# Nanobody mutations against a VapC family toxin

The target was a VapC family toxin of a type II toxin-antitoxin system, from an unclassified Lacihabitans. The sequence used may be one domain of the protein.

Target sequence: MTYLIDTHALIWFFNDPLRLSEVAYNLIENRNTPCSISKTSLFEIAIKSNIGKLNFNLSIEKIENTLIILGINVLQLESKYLDYLIKLPQFSDHKDPFDRLIISTAAVDNLKIITKDEKFNLYQNIVETVW

Starting nanobody: QVQLQESGGGLVQAGGSLRLSCAASGYTYVPNIMGWYRQAPGKEREFVAAIRVYGSTDYADSVKGRFTISRDNAKNTVYLQMNSLKPEDTAVYYCAAFSVALGGRLYWGQGTQVTVSS

The two are predicted to dock like this:
């Protein structure tokens, strides 16, 4: 089973690991767990840092280097993910473009999403989640 | 700047007990793993015990049942309760911390001497 870490779980793993569930934390921390993040999450971190909503002590480059040390793969933004996003069902109560691209990425690559966000359950027939 | 400060070392008779403490200072992050290593004169540094942020522990076989590691995440402090001490436990004990927030690097304390007399 291969996992995709959502943006908030990634931020918490770095800055505040006690906000992760024990299950989520153990999946991410174990080097034998095949985990990925999307480059989209790094983009979101950069935007939130720029507008003052996030104070991350590491540069994006240092975050990526740390992910390499941890054995966590960084998925690039690929056309296949965007093509899936075009077809992803719309819900009036979930419009976040970063989350929807993460869901599309997981659907295309058959990944299980590590997320606390219960709004991902709207997509339960498309992706599985764990927390 | 991140610093690890050990305390609680000293001289003790065989069969006695000591409690080591190590506080992480200079940052507000919770270390993902904290632990203890030891080094006797002329020997390589060896693993003693580690504890993860959610409390799971690992011990070297030579200390199982005698040593107990615990942590206080609010204070970023790790403890090593050492019971039934033997002369072969004599070493410099080093605190270690692994923090993803600091780039996924292992940080070391200066060490504290534990001497167990027969």
């Amino acid at each position: 089973m291969t996992y995709l870490i959502d943006t908030h779980a990634l931020i918490w793993f770095f800055n505040d690991p006690l906000r992760l569930s024990e299950v989520a934390y153990n999946l991410i921390e174990n080097r034998n767990t095949p985990c990925s993040i999307s480059k989209t999450s790094l983009f979101e971190i950069a935007i939130k840092s720029n507008i003052g909503k996030l104070n991350f002590n590491l540069s994006i480059e240092k975050i990526e280097n740390t992910l390499i040390i941890l054995g966590i793969n960084v998925l690039q933004l690929e056309s296949k993910y965007l093509d899936y996003l075009i077809k992803l069902p719309q819900f009036s109560d979930h419009k976040d473009p970063f989350d929807r691209l993460i869901i599309s990425t997981a659907a295309v690559d058959n990944l299980k999403i590590i997320t606390k966000d219960e709004k991902f359950n709207l997509y339960q027939n498309i992706v599985e989640t764990v927390w | 700047q991140v610093q690890l400060q050990e305390s609680g070392g000293g001289l003790v008779q065989a069969g006695g007990s000591l409690r080591l403490s190590c506080a992480a200072s200079g940052y507000t992050y919770v270390p993902n793993i904290m632990g203890w290593y030891r080094q006797a004169p002329g020997k390589e540094r060896e693993f003693v015990a580690a504890i993860r942020v959610y409390g799971s522990t690992d011990y070297a076989d030579s200390v199982k049942g005698r040593f107990t590691i615990s942590r206080d995440n609010a204070k970023n402090t790790v403890y090593l309760q050492m019971n039934s001490l033997k002369p072969e436990d004599t070493a410099v004990y080093y605190c270690a911390a692994f923090s993803v927030a600091l780039g996924g690097r292992l940080y070391w304390g200066q060490g504290t001497q534990v001497t167990v007399s027969s």

The site was mostly helical. It took in the toxin's Phe13 to Leu18, Leu20 to Glu22, Tyr25, Asn26 and Glu29, together with Leu58, Thr66, Ile69 and Leu70. Residues are numbered sequentially along each chain, with no antibody numbering scheme.

Nothing was measured in a lab: the structures were computed, as was every effect on binding. Each design was made from the best one so far, called the baseline, and compared with it.

## 1. Positions 54 and 104

With phenylalanine in place of Tyr54 in CDR2 and alanine in place of Gly104 in CDR3, the nanobody was predicted to bind better. Phe54 gave up a hydrogen bond to the backbone of the toxin's Leu20, but still lay against Ser21, Glu22 and Tyr25 and added Leu18. Ala104 packed on the toxin's Ile69 and Leu70, while the binder's Gly103 lost a backbone hydrogen bond to Thr66. Added nonpolar contact may have outweighed the lost bonds. Both mutations entered the baseline.

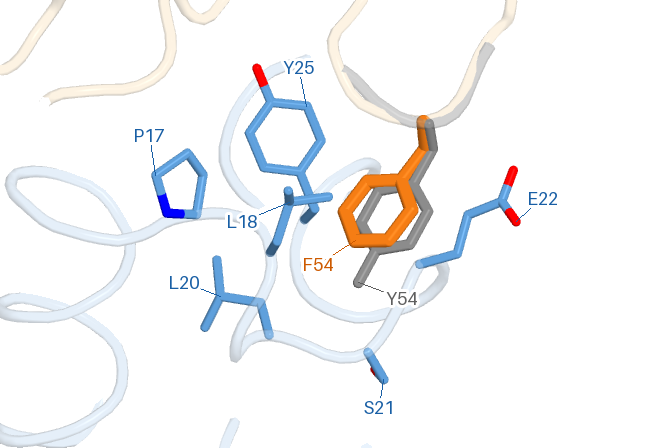
Phenylalanine (orange) in place of Tyr54 (gray), with target residues including Leu18, Leu20 and Tyr25 in blue. Each close-up shows one of several predicted models, with close polar atoms joined by dashes; the text goes by what most predictions agree on, which may be fewer bonds.

## 2. Position 54

Leucine in place of Phe54 made predicted binding far worse. Of the ring's partners on the toxin, leucine kept only Tyr25, and the binder's Tyr29 also lost its hydrogen bond to Asn57. This surface seemed to need a broad, flat ring, which both tyrosine and phenylalanine supplied. Phe54 stayed.

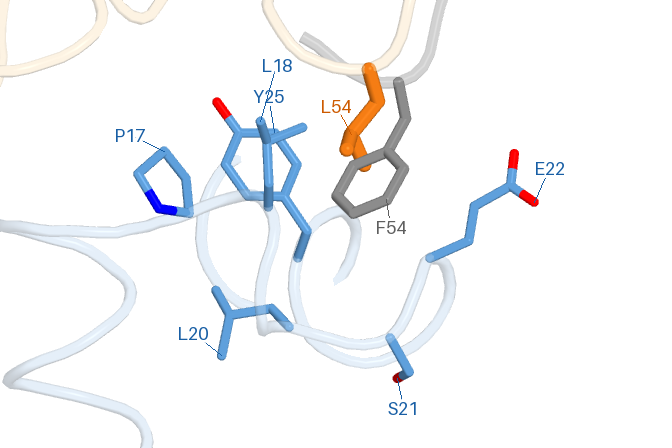
Leucine in place of Phe54, beside the target's Leu18, Ser21, Glu22 and Tyr25.

## 3. Position 29

Valine in place of Tyr29, in CDR1, was predicted to bind better. It kept contact with the toxin's Asn15 but lost both packing and a hydrogen bond with Asn57, while the binder's Val30 settled against Pro17. The smaller side chain perhaps let the loop sit more snugly. Val29 was carried forward.

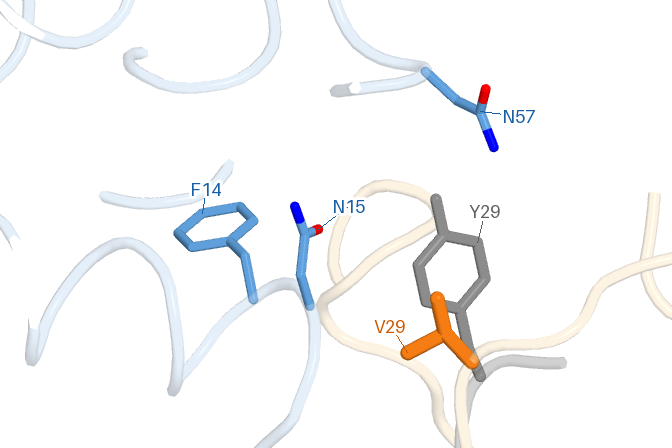
Valine in place of Tyr29, near the target's Phe14, Asn15 and Asn57.

## 4. Positions 29 and 100

A design with asparagine in place of Val29 and leucine in place of Val100, in CDR3, was predicted to bind far worse. New hydrogen bonds joined Asn29 to the backbone of the toxin's Asn15, and the binder's Ala101 backbone to that of Phe14. However, Leu100 held only the toxin's Phe13 and Phe14, losing Leu70, and Ala104 left Ile69 and Leu70. The bonds apparently could not replace that hydrophobic packing. Neither mutation was kept.

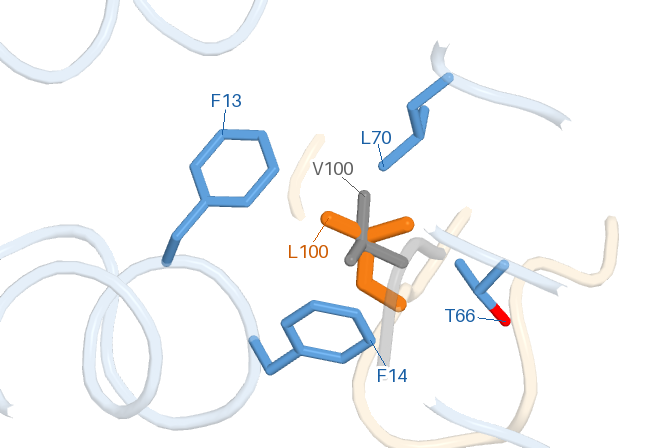
Leucine in place of Val100, with the target's Phe13, Phe14, Thr66 and Leu70.

## 5. Positions 29 and 100

Histidine in place of Val29, together with proline in place of Val100, gave worse predicted binding. His29 reached the toxin's Asp16 as well as Asn15. Pro100 kept Phe13 and Phe14, but both it and Ala104 lost the toxin's Leu70, which the binder's Phe98 picked up. The binder's Asn32 also moved its hydrogen bond from Tyr25 to the Phe13 backbone. Either mutation could have caused the decline, and the baseline stood.

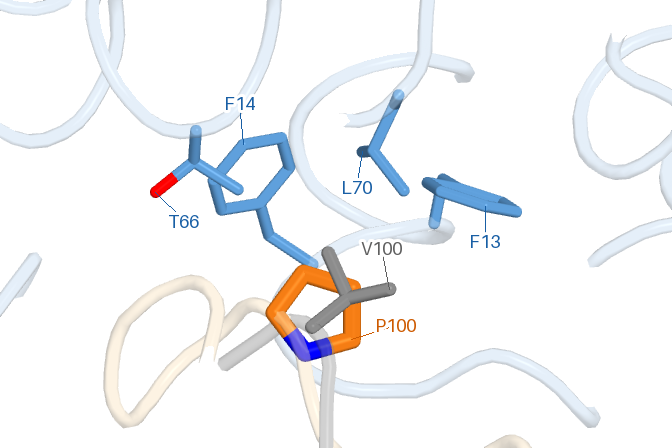
Proline in place of Val100, with the target's Phe13, Phe14 and Leu70.

## 6. Positions 52 and 54

Phenylalanine in place of Arg52 and lysine in place of Phe54, both in CDR2, were predicted to bind far worse. The nanobody could not be placed reliably, so its new contacts were unknown. The pair removed a salt bridge to the toxin's Glu29 and the ring lying against Leu18 and Tyr25, and either loss may have mattered. Both mutations were dropped.

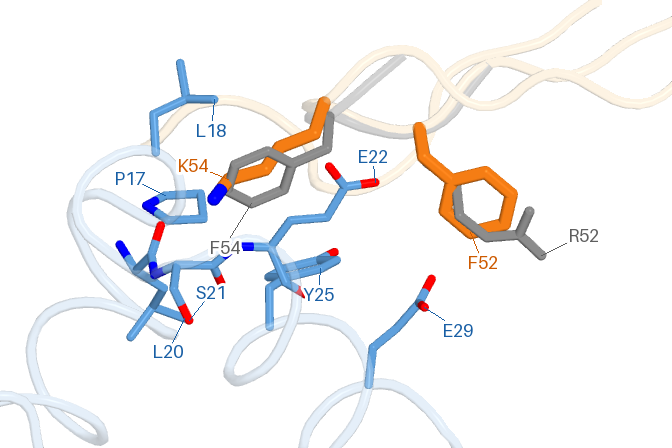
Phenylalanine in place of Arg52 and lysine in place of Phe54, laid onto the earlier pose beside the target's Leu18, Tyr25 and Glu29.

## 7. Position 105

Glutamine in place of Arg105, in CDR3, left predicted binding about the same. Arginine had no persistent partner, and glutamine only grazed the toxin's Lys62, suggesting that the charge mattered little here. The baseline was unchanged.

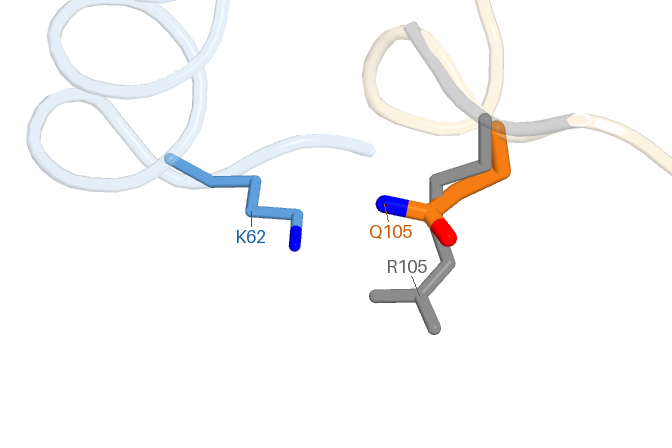
Glutamine in place of Arg105, near the target's Lys62.

## 8. Positions 102 and 103

Predicted binding was far worse with methionine in place of Leu102 and asparagine in place of Gly103, both in CDR3. Met102 lost leucine's faint contact with the toxin's Leu58. Asn103 packed on Lys62, whereas glycine had skimmed Leu58, Thr66 and Ile69, and the binder's Ala104 came away from Ile69 and Leu70. A side chain at 103 may have displaced the loop, though that mutation was not tested alone. The design was set aside.

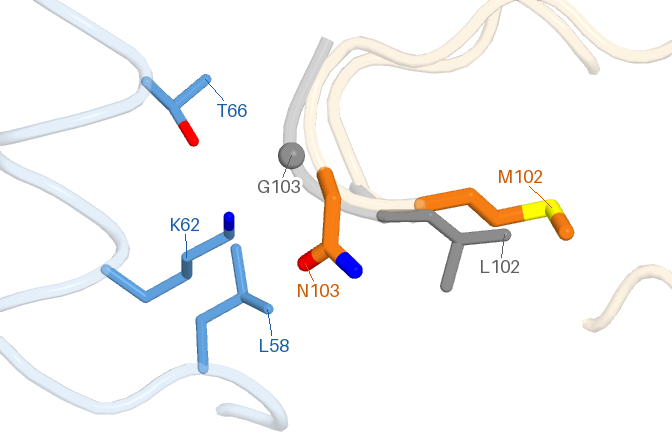
Methionine in place of Leu102 and asparagine in place of Gly103, with the target's Leu58, Lys62 and Thr66.

## 9. Positions 52 and 105

Asparagine in place of Arg52, combined with glutamine in place of Arg105, was predicted to bind better. Instead of a salt bridge to the toxin's Glu29, Asn52 made hydrogen bonds to Asn26 and Glu29 and packed on Tyr25 and Glu29. The binder's Ile33 gained contact with Glu29, and its Phe98 with Leu70.

Gln105 had no lasting contact and had been neutral alone, so Asn52 probably supplied the gain. Its short amide, able to donate and accept hydrogen bonds, may have let the helix come closer. This design became the baseline.

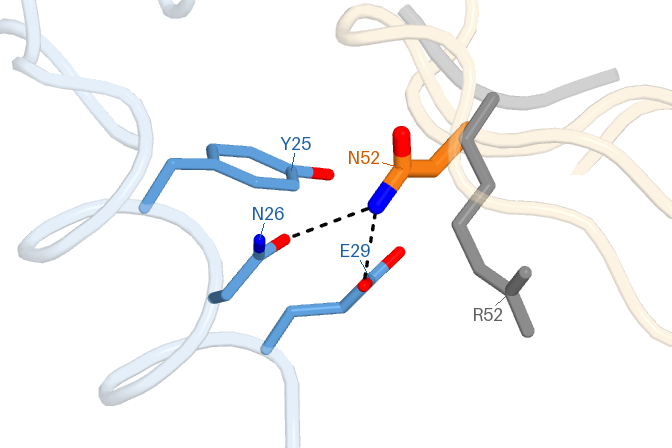
Asparagine in place of Arg52, with the target's Tyr25, Asn26 and Glu29.

## 10. Position 53

With tyrosine in place of Val53, in CDR2, the design was predicted to bind far worse. The ring added the toxin's Pro17 to valine's partners, Leu18 and Tyr25. Meanwhile, the binder's Val29 lost Asn15, Val30 lost Pro17 and Phe54 lost Leu18. The bulkier residue appeared to crowd out its neighbours, and Val53 was retained.

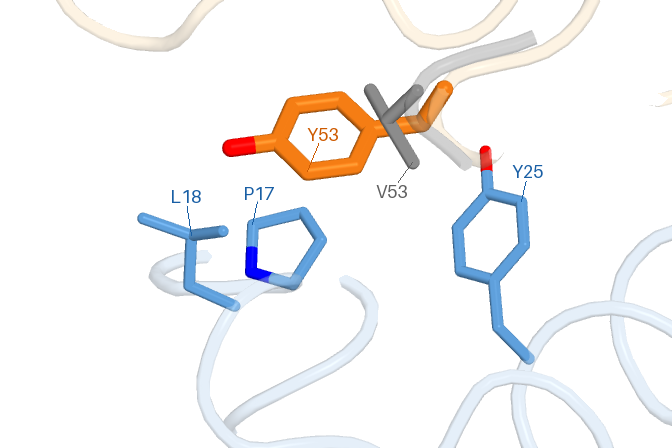
Tyrosine in place of Val53, among the target's Pro17, Leu18 and Tyr25.

## 11. Position 28

Asparagine in place of Thr28, in CDR1, was predicted to bind worse. Neither residue held a steady contact with the toxin. The binder's Tyr27 gained a hydrogen bond to Asn57 and its Val53 reached Pro17, but Val29 lost Asn15 and Pro17. The effect was probably indirect, through the shape of the loop. Thr28 stayed.

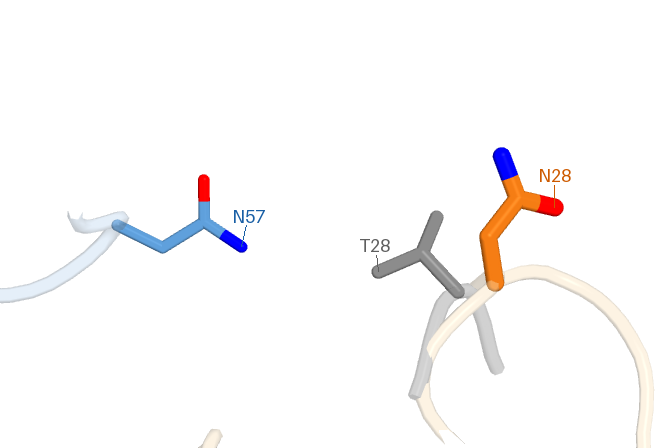
Asparagine in place of Thr28, near the target's Asn57.

## 12. Positions 32 and 103

Arginine in place of Asn32 in CDR1, with leucine in place of Gly103, made predicted binding far worse. No dependable binding arrangement emerged. Asn32 had formed a hydrogen bond with the toxin's Tyr25, and Gly103 had lain close to Thr66 and Ile69. Either larger side chain might have lacked room, and neither was kept.

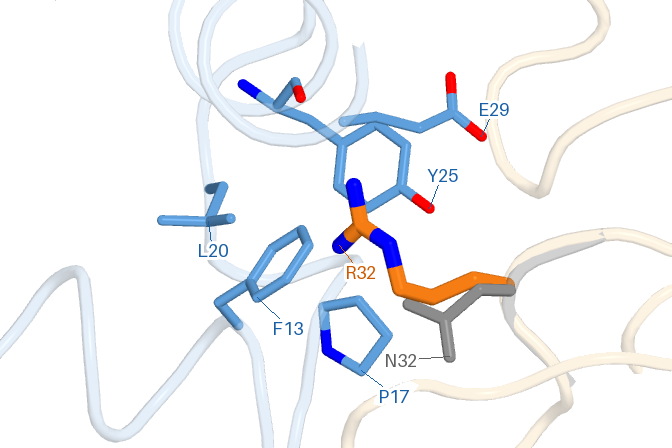
Arginine in place of Asn32, laid onto the earlier pose near the target's Phe13, Pro17, Tyr25 and Glu29.

## 13. Position 104

Glycine in place of Ala104, a return to the starting residue, made little difference to predicted binding. Packing on the toxin's Ile69 and Leu70 gave way to light contact with Thr66 and Ile69, but the binder's Gly103 regained its backbone hydrogen bond to Thr66. The trade seemed even, hinting that Phe54 had driven the gain in design 1. The baseline kept Ala104.

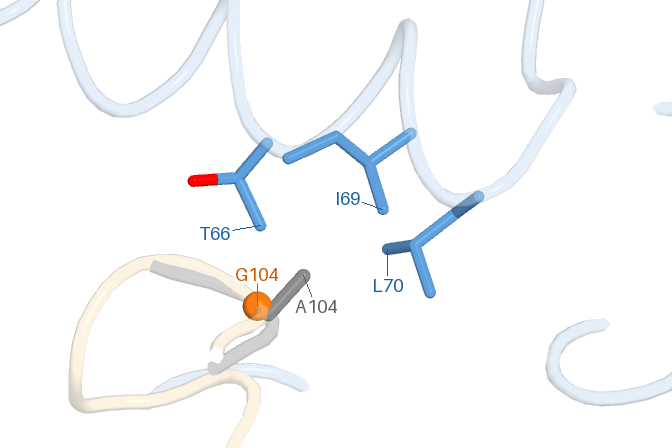
Glycine in place of Ala104, with the target's Thr66, Ile69 and Leu70.

## 14. Positions 28 and 100

A design carrying glycine in place of Thr28 and isoleucine in place of Val100 was predicted to bind far worse. Ile100 kept valine's contacts with the toxin's Phe13, Phe14 and Leu70, and Gly28, like threonine, had no steady partner. The losses lay in CDR1, where Val29 left the toxin's Asn15 and Pro17, and Val30 left Pro17. The resemblance to design 11 pointed toward position 28, without clearing isoleucine. Both mutations were discarded.

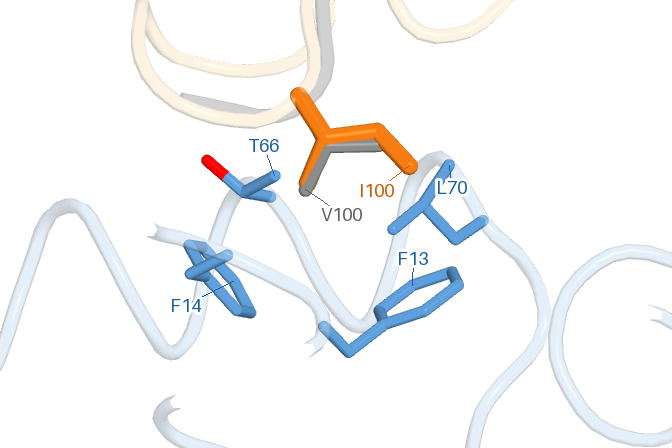
Isoleucine in place of Val100, with the target's Phe13, Phe14 and Leu70.

## 15. Positions 54 and 101

Leucine in place of Phe54 and leucine in place of Ala101, in CDR3, gave far worse predicted binding. The complex was too uncertain for contacts to be read. Ala101 had only brushed the toxin's Phe14 and Leu58. Losing the ring at 54 had been costly by itself in design 2 and could have sufficed here, leaving the effect of Leu101 unknown. The baseline held.

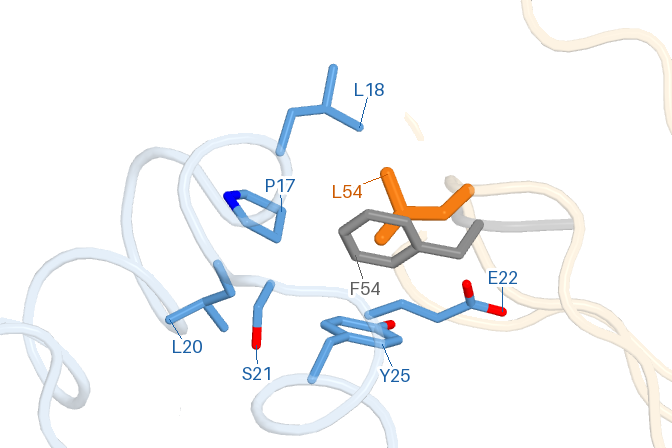
Leucine in place of Phe54, near the target's Leu18, Glu22 and Tyr25.

## 16. Position 33

Proline in place of Ile33, in CDR1, was predicted to bind far worse. Isoleucine had rested on the toxin's Glu29, whereas proline just grazed Tyr25. The binder's Asn52 lost its hydrogen bond to Glu29 and Val29 lost Pro17, although Val53 gained Pro17. Proline's constrained backbone and missing amide hydrogen may have distorted the base of the loop. Ile33 remained.

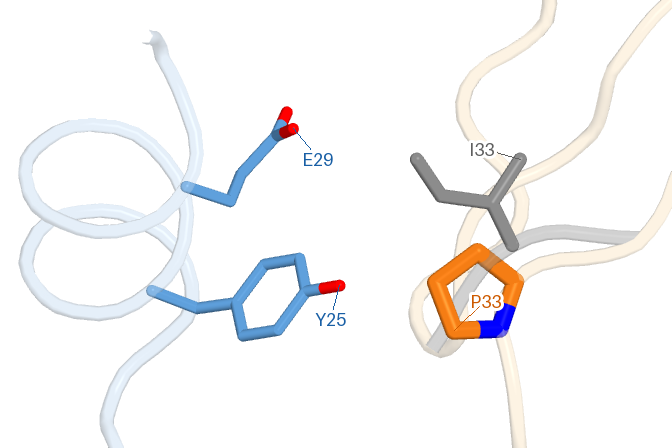
Proline in place of Ile33, beside the target's Tyr25 and Glu29.

## 17. Positions 52 and 98

With histidine in place of Asn52 and tryptophan in place of Phe98, in CDR3, predicted binding was worse. His52 kept only the hydrogen bond to the toxin's Glu29, and Trp98 packed on Leu70 as phenylalanine had. The binder's Val30 gained Leu18, but Val29 lost Pro17, Ile33 lost Glu29 and Ala104 lost Ile69. Either larger residue could have loosened the fit, and the pair was not adopted.

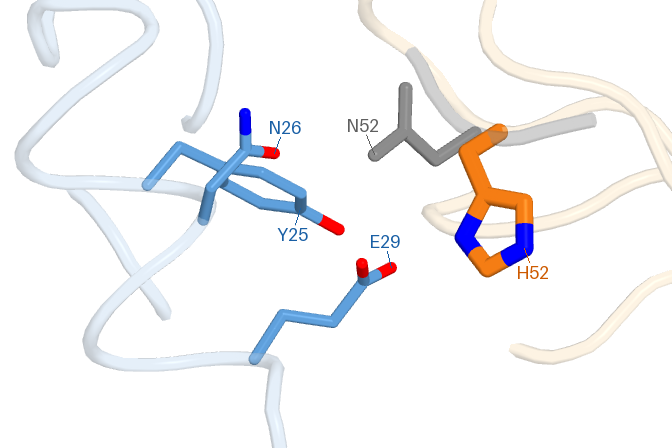
Histidine in place of Asn52, with the target's Tyr25, Asn26 and Glu29.

## 18. Positions 52 and 103

Isoleucine in place of Asn52, alongside threonine in place of Gly103, was predicted to bind far worse. No trustworthy placement was found. Isoleucine's side chain could not reproduce the hydrogen bonds to the toxin's Asn26 and Glu29, and threonine added bulk near Thr66, but their effects could not be separated. The baseline was left as it was.

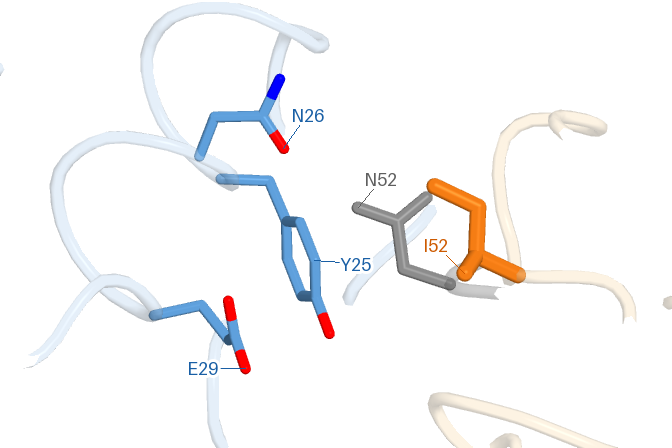
Isoleucine in place of Asn52, near the target's Tyr25, Asn26 and Glu29.

## The final design and what the predictions favored

Design 9 was the best overall. It differed from the start by Val29, Asn52, Phe54, Ala104 and Gln105, and was predicted to bind far better, with a confidently modelled interface.

Final nanobody: QVQLQESGGGLVQAGGSLRLSCAASGYTVVPNIMGWYRQAPGKEREFVAAINVFGSTDYADSVKGRFTISRDNAKNTVYLQMNSLKPEDTAVYYCAAFSVALGAQLYWGQGTQVTVSS

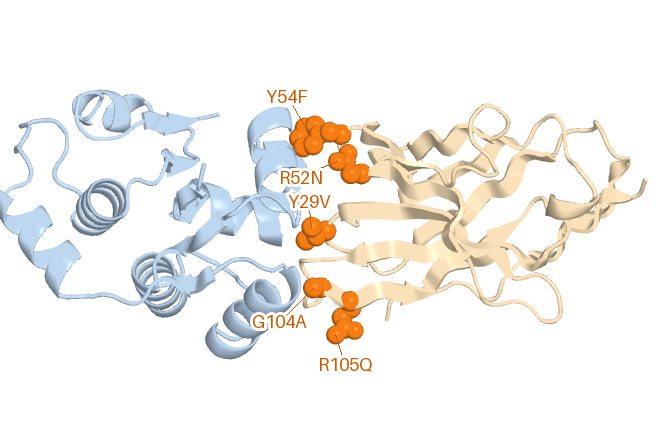
The whole final complex, with the target pale blue, the binder pale orange and the side chains changed from the start as orange spheres.

In CDR2, the predictions favored an aromatic ring at 54 spanning the toxin's Leu18, Ser21, Glu22 and Tyr25, a compact valine at 53, and a short amide at 52 for the toxin's Asn26 and Glu29. In CDR1, they favored valines at 29 and 30 against the toxin's Asn15 and Pro17, with Thr28 preserved beside them. The binder's Asn32 bonded to Tyr25, and its Ile33 rested on Glu29.

In CDR3, Val100 covered the toxin's hydrophobic Phe13, Phe14 and Leu70, helped by Phe98 on Leu70. Alanine or glycine served at 104, and arginine or glutamine at 105.

The predictions argued against leucine at 54, tyrosine at 53, proline at 33 and asparagine at 28. Every replacement of Val100 or Gly103 also fared worse, though always alongside a second mutation. Overall, they favored close packing across all three loops over an extra contact gained at a neighbour's expense.